# Shaping a minibinder for molybdenum cofactor biosynthesis protein B

A leucine at the end of a helix, surrounded by alanines, a proline and charged side chains, marks this site on the target, molybdenum cofactor biosynthesis protein B. A 63-residue minibinder faces it with two helices.

Target sequence: MGGGPSLTPAETPHGSAAPGLEAHRREATSQVATAVLTVSDTRTLETDRGGALAAELLSGAGHPIAWRRIVRDEPGEIGAAVEAALLDPAVRAVVVTGGTGVAPRDVTPESVEPLLERIVPGFGELFRALSYEEIGSAAILSRALAGLSRGKVVFVVPGSTGAVRLALERLVLPELGHLAAEAVKTR

Starting binder: MSEPTRKELLRRLANIMLDMVKANPGNEAIRERMKRIARAALTMSVDELRPMVEQLEAELAAQ

Predicted starting complex, target first:
Amino acid sequence: MGGGPSLTPAETPHGSAAPGLEAHRREATSQVATAVLTVSDTRTLETDRGGALAAELLSGAGHPIAWRRIVRDEPGEIGAAVEAALLDPAVRAVVVTGGTGVAPRDVTPESVEPLLERIVPGFGELFRALSYEEIGSAAILSRALAGLSRGKVVFVVPGSTGAVRLALERLVLPELGHLAAEAVKTR
Amino acid sequence: MSEPTRKELLRRLANIMLDMVKANPGNEAIRERMKRIARAALTMSVDELRPMVEQLEAELAAQ
């Protein structure tokens, strides 16, 4: 007579999540208005597949898109666009995509990080771990970061559609509500 | 004529500062000025914000 249950009902695909996980999600903001900023010297809104995918994934999860903009790979433009998002009361979160490699014109992490009040170091760590599963050791070249600033959350991710999908589906969307809630705590 | 809200002024400021930087590529002085203004605006009252936003709008229009 075995008295030890070994199966978990959370493995069913019928939309039933574990109750504790759902309670965490409900405590977080469920509709986080998000700005999408693409860093590219060459893309337009018509050709920017990474930014369009980011907006599609966010809106598909119920998060309003406050705006989509493109700036060049220039520290001044990147910094000004993120500053504008941090100032804009319609924006709760910012997803910045592009300019994250190690080439000289890849300046997005350096342009954004000084604007962050608190780094979320696990974001970059997990992004590279997940990226390793897809592209192997090339993941060491991937610079991703996240942080909190002025009551808002900022994510920096690589610009390829694969990297955008990975970052948003595996990291940003699962945690956006919790991070947005943490960002508005003042003490 | 109704007075703009703080929220409306901050949204106007956010748009102006980005436009100022884009209109003046490579100008570090403008970039640093917009950065200082954006940080200061977070604690400004409506009475402080309104004249500053109006001044910056006039500056952008004059370019």
């Amino acid at each position: 007579m075995g008295g030890g249950p070994s199966l978990t009902p959370a493995e069913t695909p019928h939309g039933s999540a574990a109750p504790g996980l759902e309670a965490h999600r409900r405590e977080a903001t469920s509709q986080v208005a998000t700005a999408v900023l693409t860093v590219s010297d060459t893309r337009t809104l018509e050709t920017d597949r990474g930014g369009a995918l980011a907006a599609e994934l966010l809106s598909g999860a119920g998060h309003p898109i406050a705006w989509r903009r493109i700036v060049r790979d220039e520290p001044g433009e990147i910094g000004a666009a993120v500053e504008a998002a941090l100032l804009d009361p319609a924006v709760r979160a910012v997803v910045v995509t592009g300019g994250t490699g190690v080439a000289p014109r890849d300046v997005t992490p350096e342009s954004v990080e000084p604007l962050l009040e608190r780094i979320v170091p696990g974001f970059g760590e997990l992004f590279r771990a997940l990226s390793y599963e897809e592209i192997g050791s090339a993941a060491i070249l991937s610079r991703a970061l996240a942080g909190l600033s002025r009551g808002k959350v900022v994510f920096v991710v690589p610009g390829s559609t694969g990297a955008v999908r990975l970052a948003l589906e595996r990291l940003v969307l699962p945690e956006l509500g919790h991070l947005a809630a943490e960002a508005v705590k003042t003490r | 004529m109704s007075e703009p809200t703080r929220k409306e002024l901050l949204r106007r400021l956010a748009n102006i500062m980005l436009d100022m930087v884009k209109a003046n590529p490579g100008n570090e002085a403008i970039r640093e000025r917009m950065k200082r203004i954006a940080r200061a605006a977070l604690t400004m009252s409506v009475d402080e914000l309104r004249p500053m936003v109006e001044q910056l709008e006039a500056e952008l229009a004059a370019q």

All structures and outcomes here come from computation, not experiment. Each design mutates the parent, meaning the best binder so far, and is compared with it.

## Design 1

What does A38D, in the binder's second helix, do?

Result: The design is far inferior by the score. Ala38 only grazes target Glu83 and Leu87, and the mutant cannot be placed reliably. Aspartate probably sits poorly beside another acid and a hydrophobic side chain.

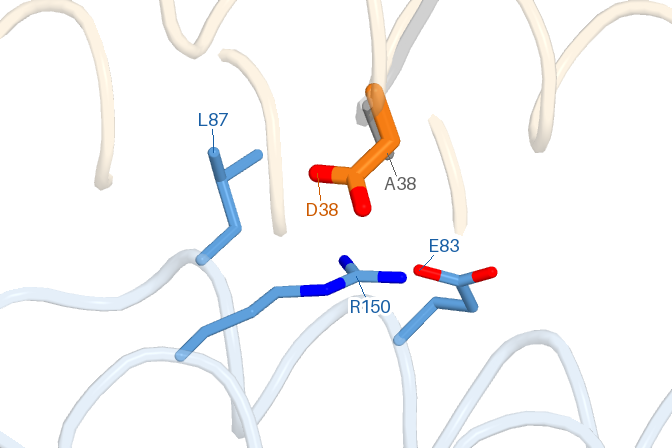
A38D, overlaid on the parent's pose, with the old side chain gray, the new one orange, and target Glu83, Leu87 and Arg150 blue. These views use one predicted model apiece and draw its polar contacts as dashes; only those that persist from model to model count as bonds in the text.

## Design 2

How does K7D in the first helix fare with R39K in the second?

Result: Far superior by the score, this becomes the parent. Position 7 still rests on target Pro89. Arg39 lies near the likewise positive target Arg150, whereas Lys39 makes no lasting contact. Reduced repulsion may help, but neither mutation is tested alone.

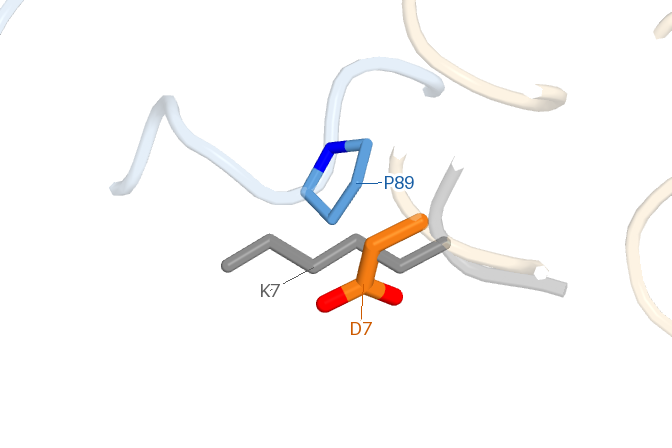
K7D beside target Pro89.

## Design 3

What follows from A14G and R31K?

Result: The pair is inferior by the score. In the first helix, Ala14 packs against target Ala84 and Leu87, which glycine merely brushes. In the second, Arg31 lies against target Gly79 and Ala80, while lysine only skims target Gly76. Looser packing at either position could be responsible.

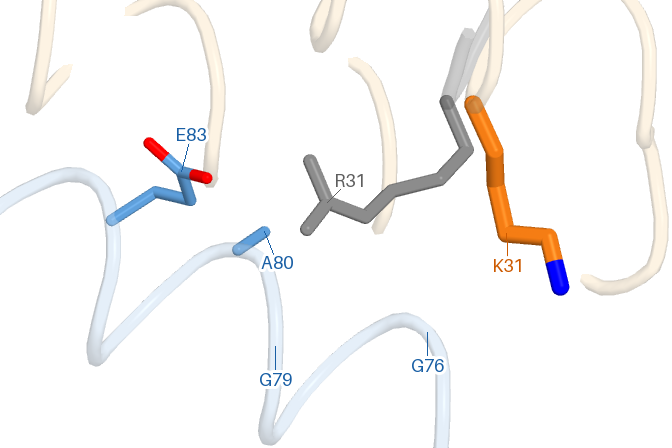
R31K with target Gly76, Gly79, Ala80 and Glu83.

## Design 4

What if A14K and V21L enlarge two first-helix side chains?

Result: By the score, this is far inferior. The parent fits Ala14 against target Ala84 and Leu87, and Val21 against target Ala80. The mutant has no dependable pose, suggesting crowding.

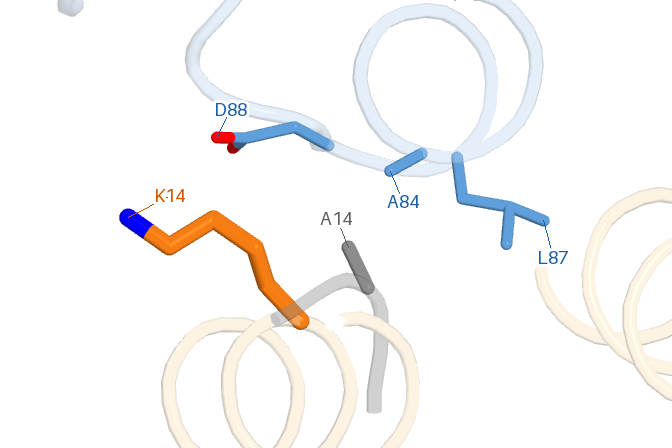
A14K with target Ala84, Leu87 and Asp88.

## Design 5

How do L18Q and R31W perform together?

Result: They are far inferior by the score. First-helix Leu18 covers target Arg69, Ala80 and Ala81. Glutamine hydrogen-bonds to that arginine and trades target Ala80 for Ala84, while Trp31 adds target Gly76 and Glu83. These gains may not repay putting a polar amide on a nonpolar patch.

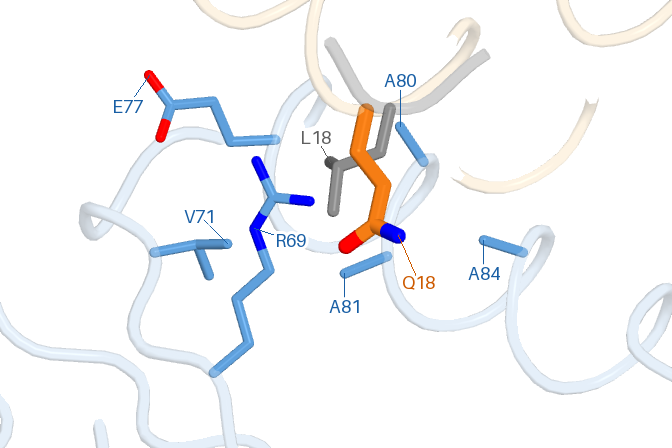
L18Q with target Arg69, Ala80, Ala81 and Ala84.

## Design 6

What comes of D7E and L10M, early in the first helix?

Result: The design proves far inferior by the score. Position 7 still meets target Pro89, and position 10 still meets target Leu87 and Pro89, so the contacts leave this unexplained.

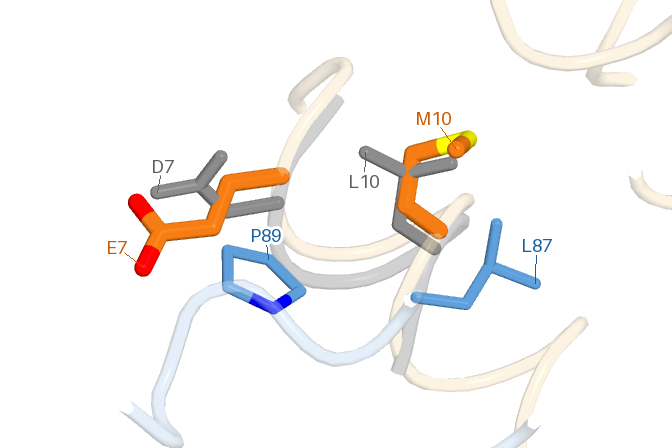
D7E and L10M with target Leu87 and Pro89.

## Design 7

What does A14K do alone?

Result: It is far inferior by the score. Alanine's fit against target Ala84 and Leu87 gives way to an uncertain pose, even without V21L. A long, charged side chain apparently has no room here.

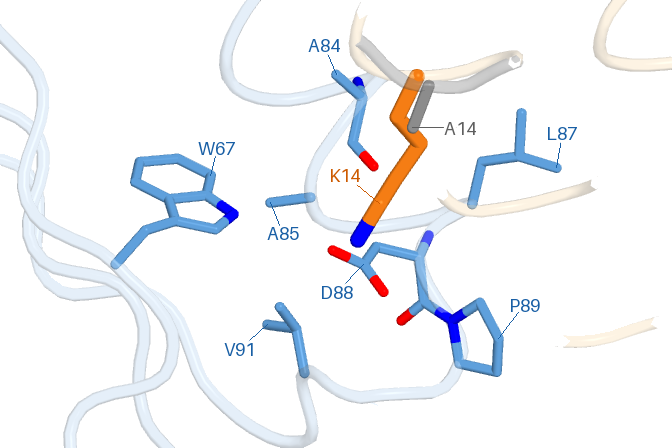
A14K, overlaid on the parent's pose, near target Ala84, Leu87 and Asp88.

## Design 8

Where do the first-helix mutations D7L and N15E lead?

Result: They give a design far inferior by the score, with no reliable placement. In the parent, Asp7 touches target Pro89 and Asn15 hydrogen-bonds to target Arg69. Glutamate could in principle pair with arginine, and the contacts do not reveal which mutation is costly.

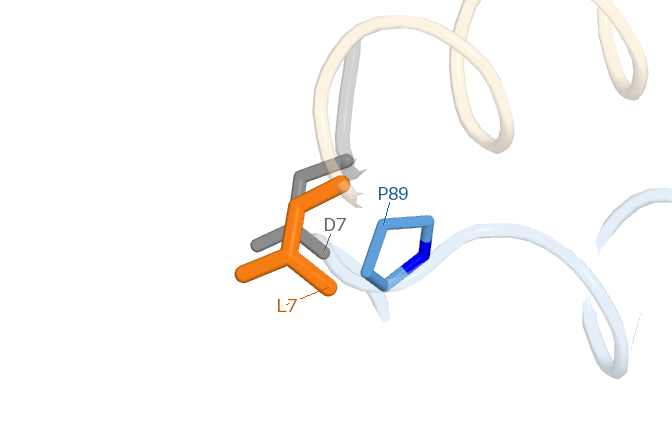
D7L beside target Pro89.

## Design 9

What about I16T in the first helix and L42H in the second?

Result: The pair is superior by the score, and both carry forward. Position 16 has no stable target contact either way. Leu42 rests on target Arg150, and histidine also reaches target Leu87, while binder Met17 gains target Glu83 and Ala84. Broader packing may help, though the credit cannot be divided.

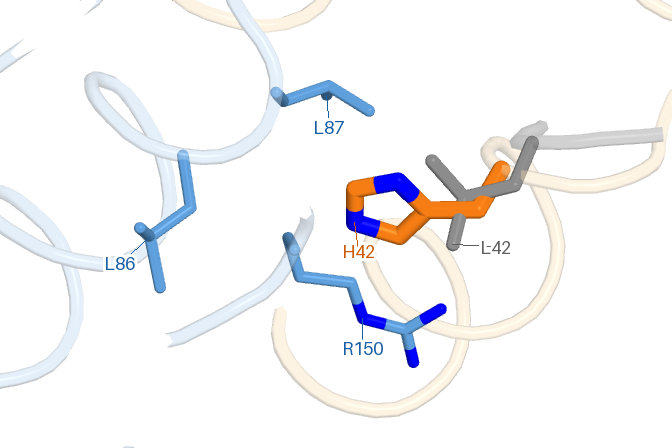
L42H with target Leu86, Leu87 and Arg150.

## Design 10

How does the parent respond to L18W and H42E?

Result: The mutant is far inferior by the score. Trp18 gains target Val71 but leaves target Ala80. Glu42 forms a salt bridge with target Arg150 but gives up target Leu87, and binder Met17 and Val21 lose contacts too. The charge pair seemingly cannot offset disturbed packing.

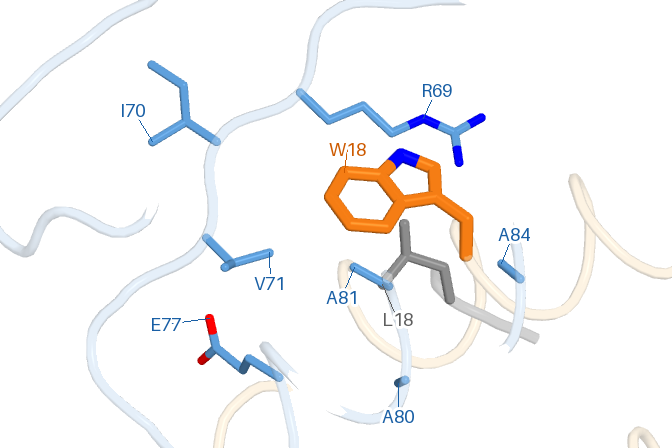
L18W with target Arg69, Val71, Ala80 and Ala81.

## Design 11

And if H42E comes with A14L?

Result: By the score, the combination is far inferior. In the parent, Ala14 nestles against target Ala84, Leu87 and Asp88, and His42 against target Leu87 and Arg150. No trustworthy pose remains. Leucine may be too bulky, although Glu42 could contribute.

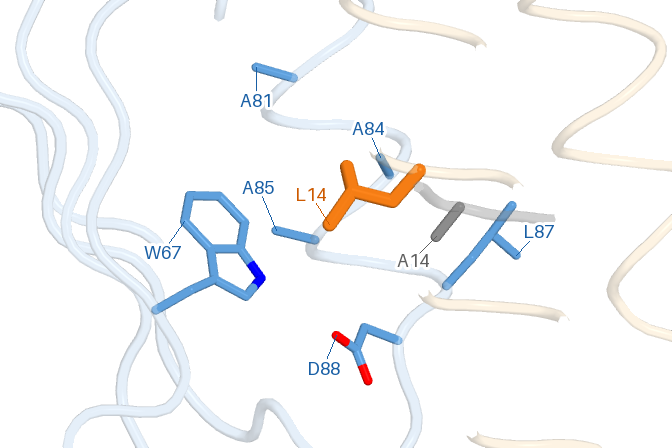
A14L with target Ala84, Leu87 and Asp88.

## Design 12

What is the effect of A14N?

Result: This single mutation is far inferior by the score and leaves the pose unresolved. The space alanine fills between target Ala84, Leu87 and Asp88 seems unable to accept even a modest polar side chain.

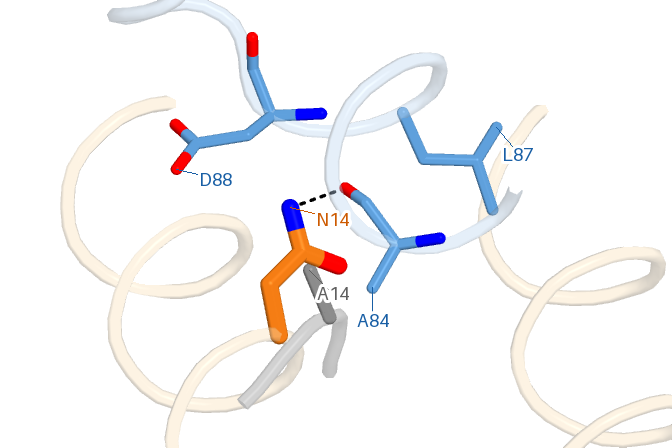
A14N with target Ala84, Leu87 and Asp88.

## Design 13

How do R11I and K35R compare with the parent?

Result: Together they are far inferior by the score. First-helix Arg11 lies along the target loop from Asp88 to Ala90, forming a salt bridge with the aspartate; isoleucine scarcely reaches this loop. Second-helix position 35 stays marginal, so the lost arginine is the likelier cause.

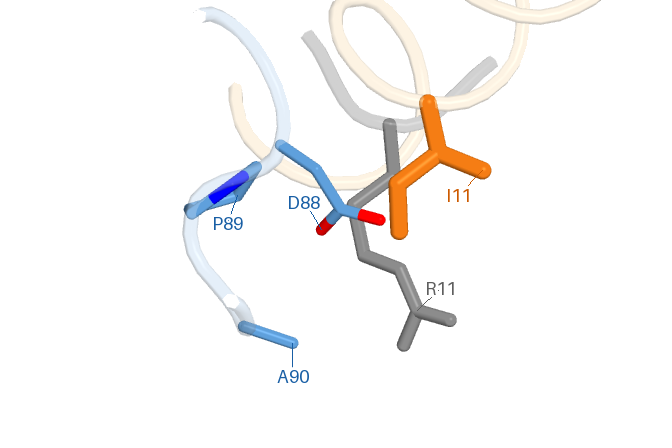
R11I with target Asp88, Pro89 and Ala90.

## Design 14

What does K22L do, late in the first helix?

Result: It is superior by the score and joins the parent. Lysine's hydrogen bond to the backbone of target Ile70 gives way to packing against target Val71 and Glu77, whose carbon atoms plausibly suit leucine. Binder Asp19 gains a salt bridge with target Arg69, as binder Asn15 loses its hydrogen bond there.

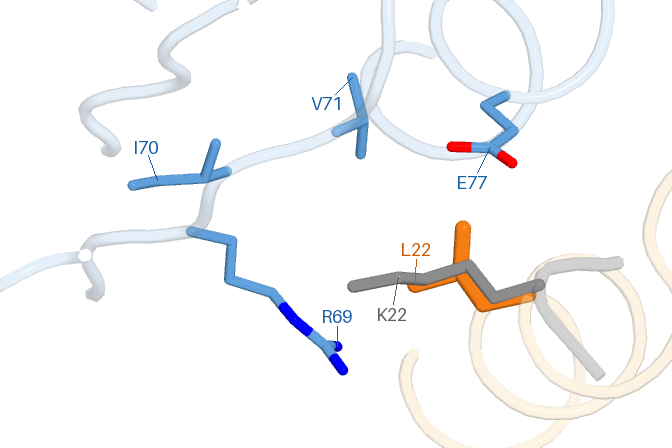
K22L with target Arg69, Ile70, Val71 and Glu77.

## Design 15

What happens with D19Y and K35R?

Result: The design is inferior by the score. First-helix Tyr19 loses the salt bridge to target Arg69 and finds no steady partner, while position 35 still just brushes target Glu83. The missing charge pair probably matters, although binder Asn15 regains its hydrogen bond.

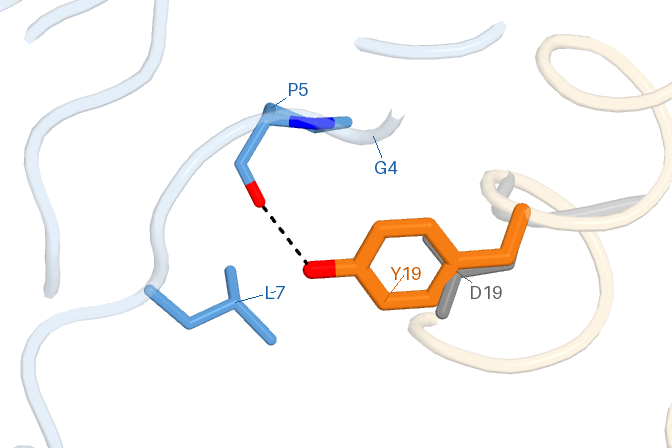
D19Y, with the parent overlaid on the new pose, near target Gly4, Pro5 and Leu7.

## Design 16

How do L10I and D19W fare?

Result: By the score, they are far inferior. Ile10 keeps leucine's partners, target Leu87 and Pro89, but Trp19 forfeits the salt bridge to target Arg69. Binder Ala41 and His42 also leave target Leu87. Either loss may contribute.

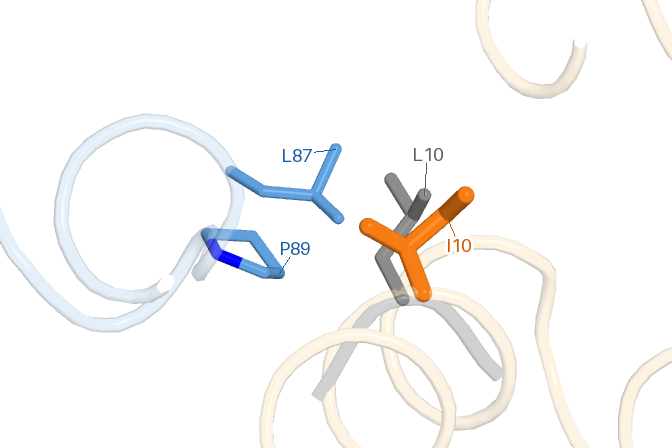
L10I with target Leu87 and Pro89.

## Design 17

What do L22R and K35R bring?

Result: The outcome is far inferior by the score. Arg22 exchanges packing against target Val71 and Glu77 for a hydrogen bond to the backbone of target Ile70, and binder Asp19 loses its salt bridge. Position 35 remains peripheral, which points toward position 22.

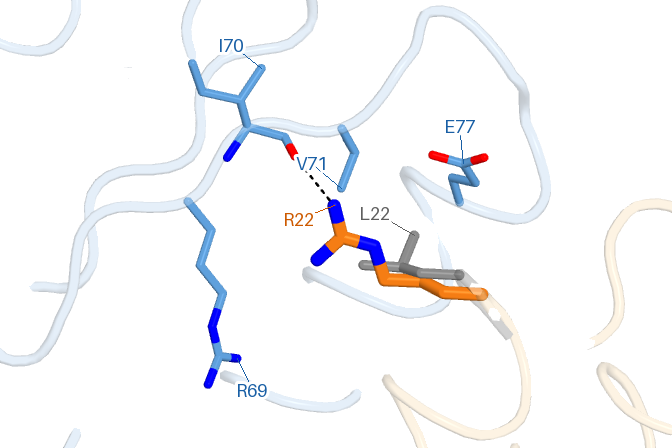
L22R with target Arg69, Ile70, Val71 and Glu77.

## Design 18

What if A14Y introduces an aromatic ring?

Result: The design is far inferior by the score, with no convincing pose. Tyrosine presumably overfills alanine's place against target Ala84, Leu87 and Asp88.

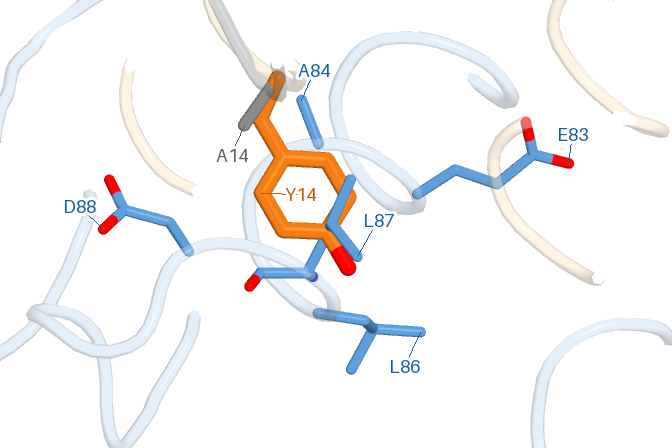
A14Y, overlaid on the parent's pose, near target Ala84, Leu87 and Asp88.

## What this target wants

Design 14 is the best overall. Carrying K7D, I16T, K22L, R39K and L42H, it is far superior to the start by the score and has a confidently predicted interface.

Final binder: MSEPTRDELLRRLANTMLDMVLANPGNEAIRERMKRIAKAAHTMSVDELRPMVEQLEAELAAQ

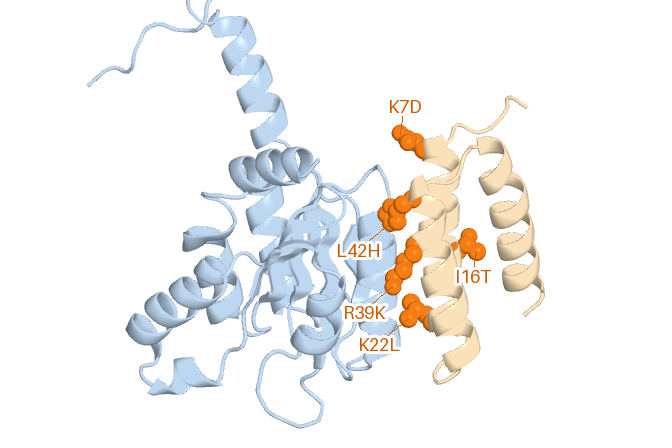
The final complex, with the target pale blue, the binder pale orange and side chains that differ from the start as orange spheres.

The predictions favor a first helix with alanine at 14, close against target Ala84, Leu87 and Asp88, and leucine at 22 against target Val71 and Glu77. Single mutations support both choices.

Paired mutations suggest, less firmly, keeping Leu10 on target Leu87 and Pro89, Leu18 over the target's alanines, and salt bridges from Arg11 to target Asp88 and from Asp19 to target Arg69. Asp7 beside target Pro89, Lys39 in place of an arginine near target Arg150, and His42 against target Leu87 and Arg150 are likewise favored only in combinations.

The predictions disfavor larger side chains at binder position 14, aspartate at 38, and trading nonpolar packing for an extra hydrogen bond or salt bridge.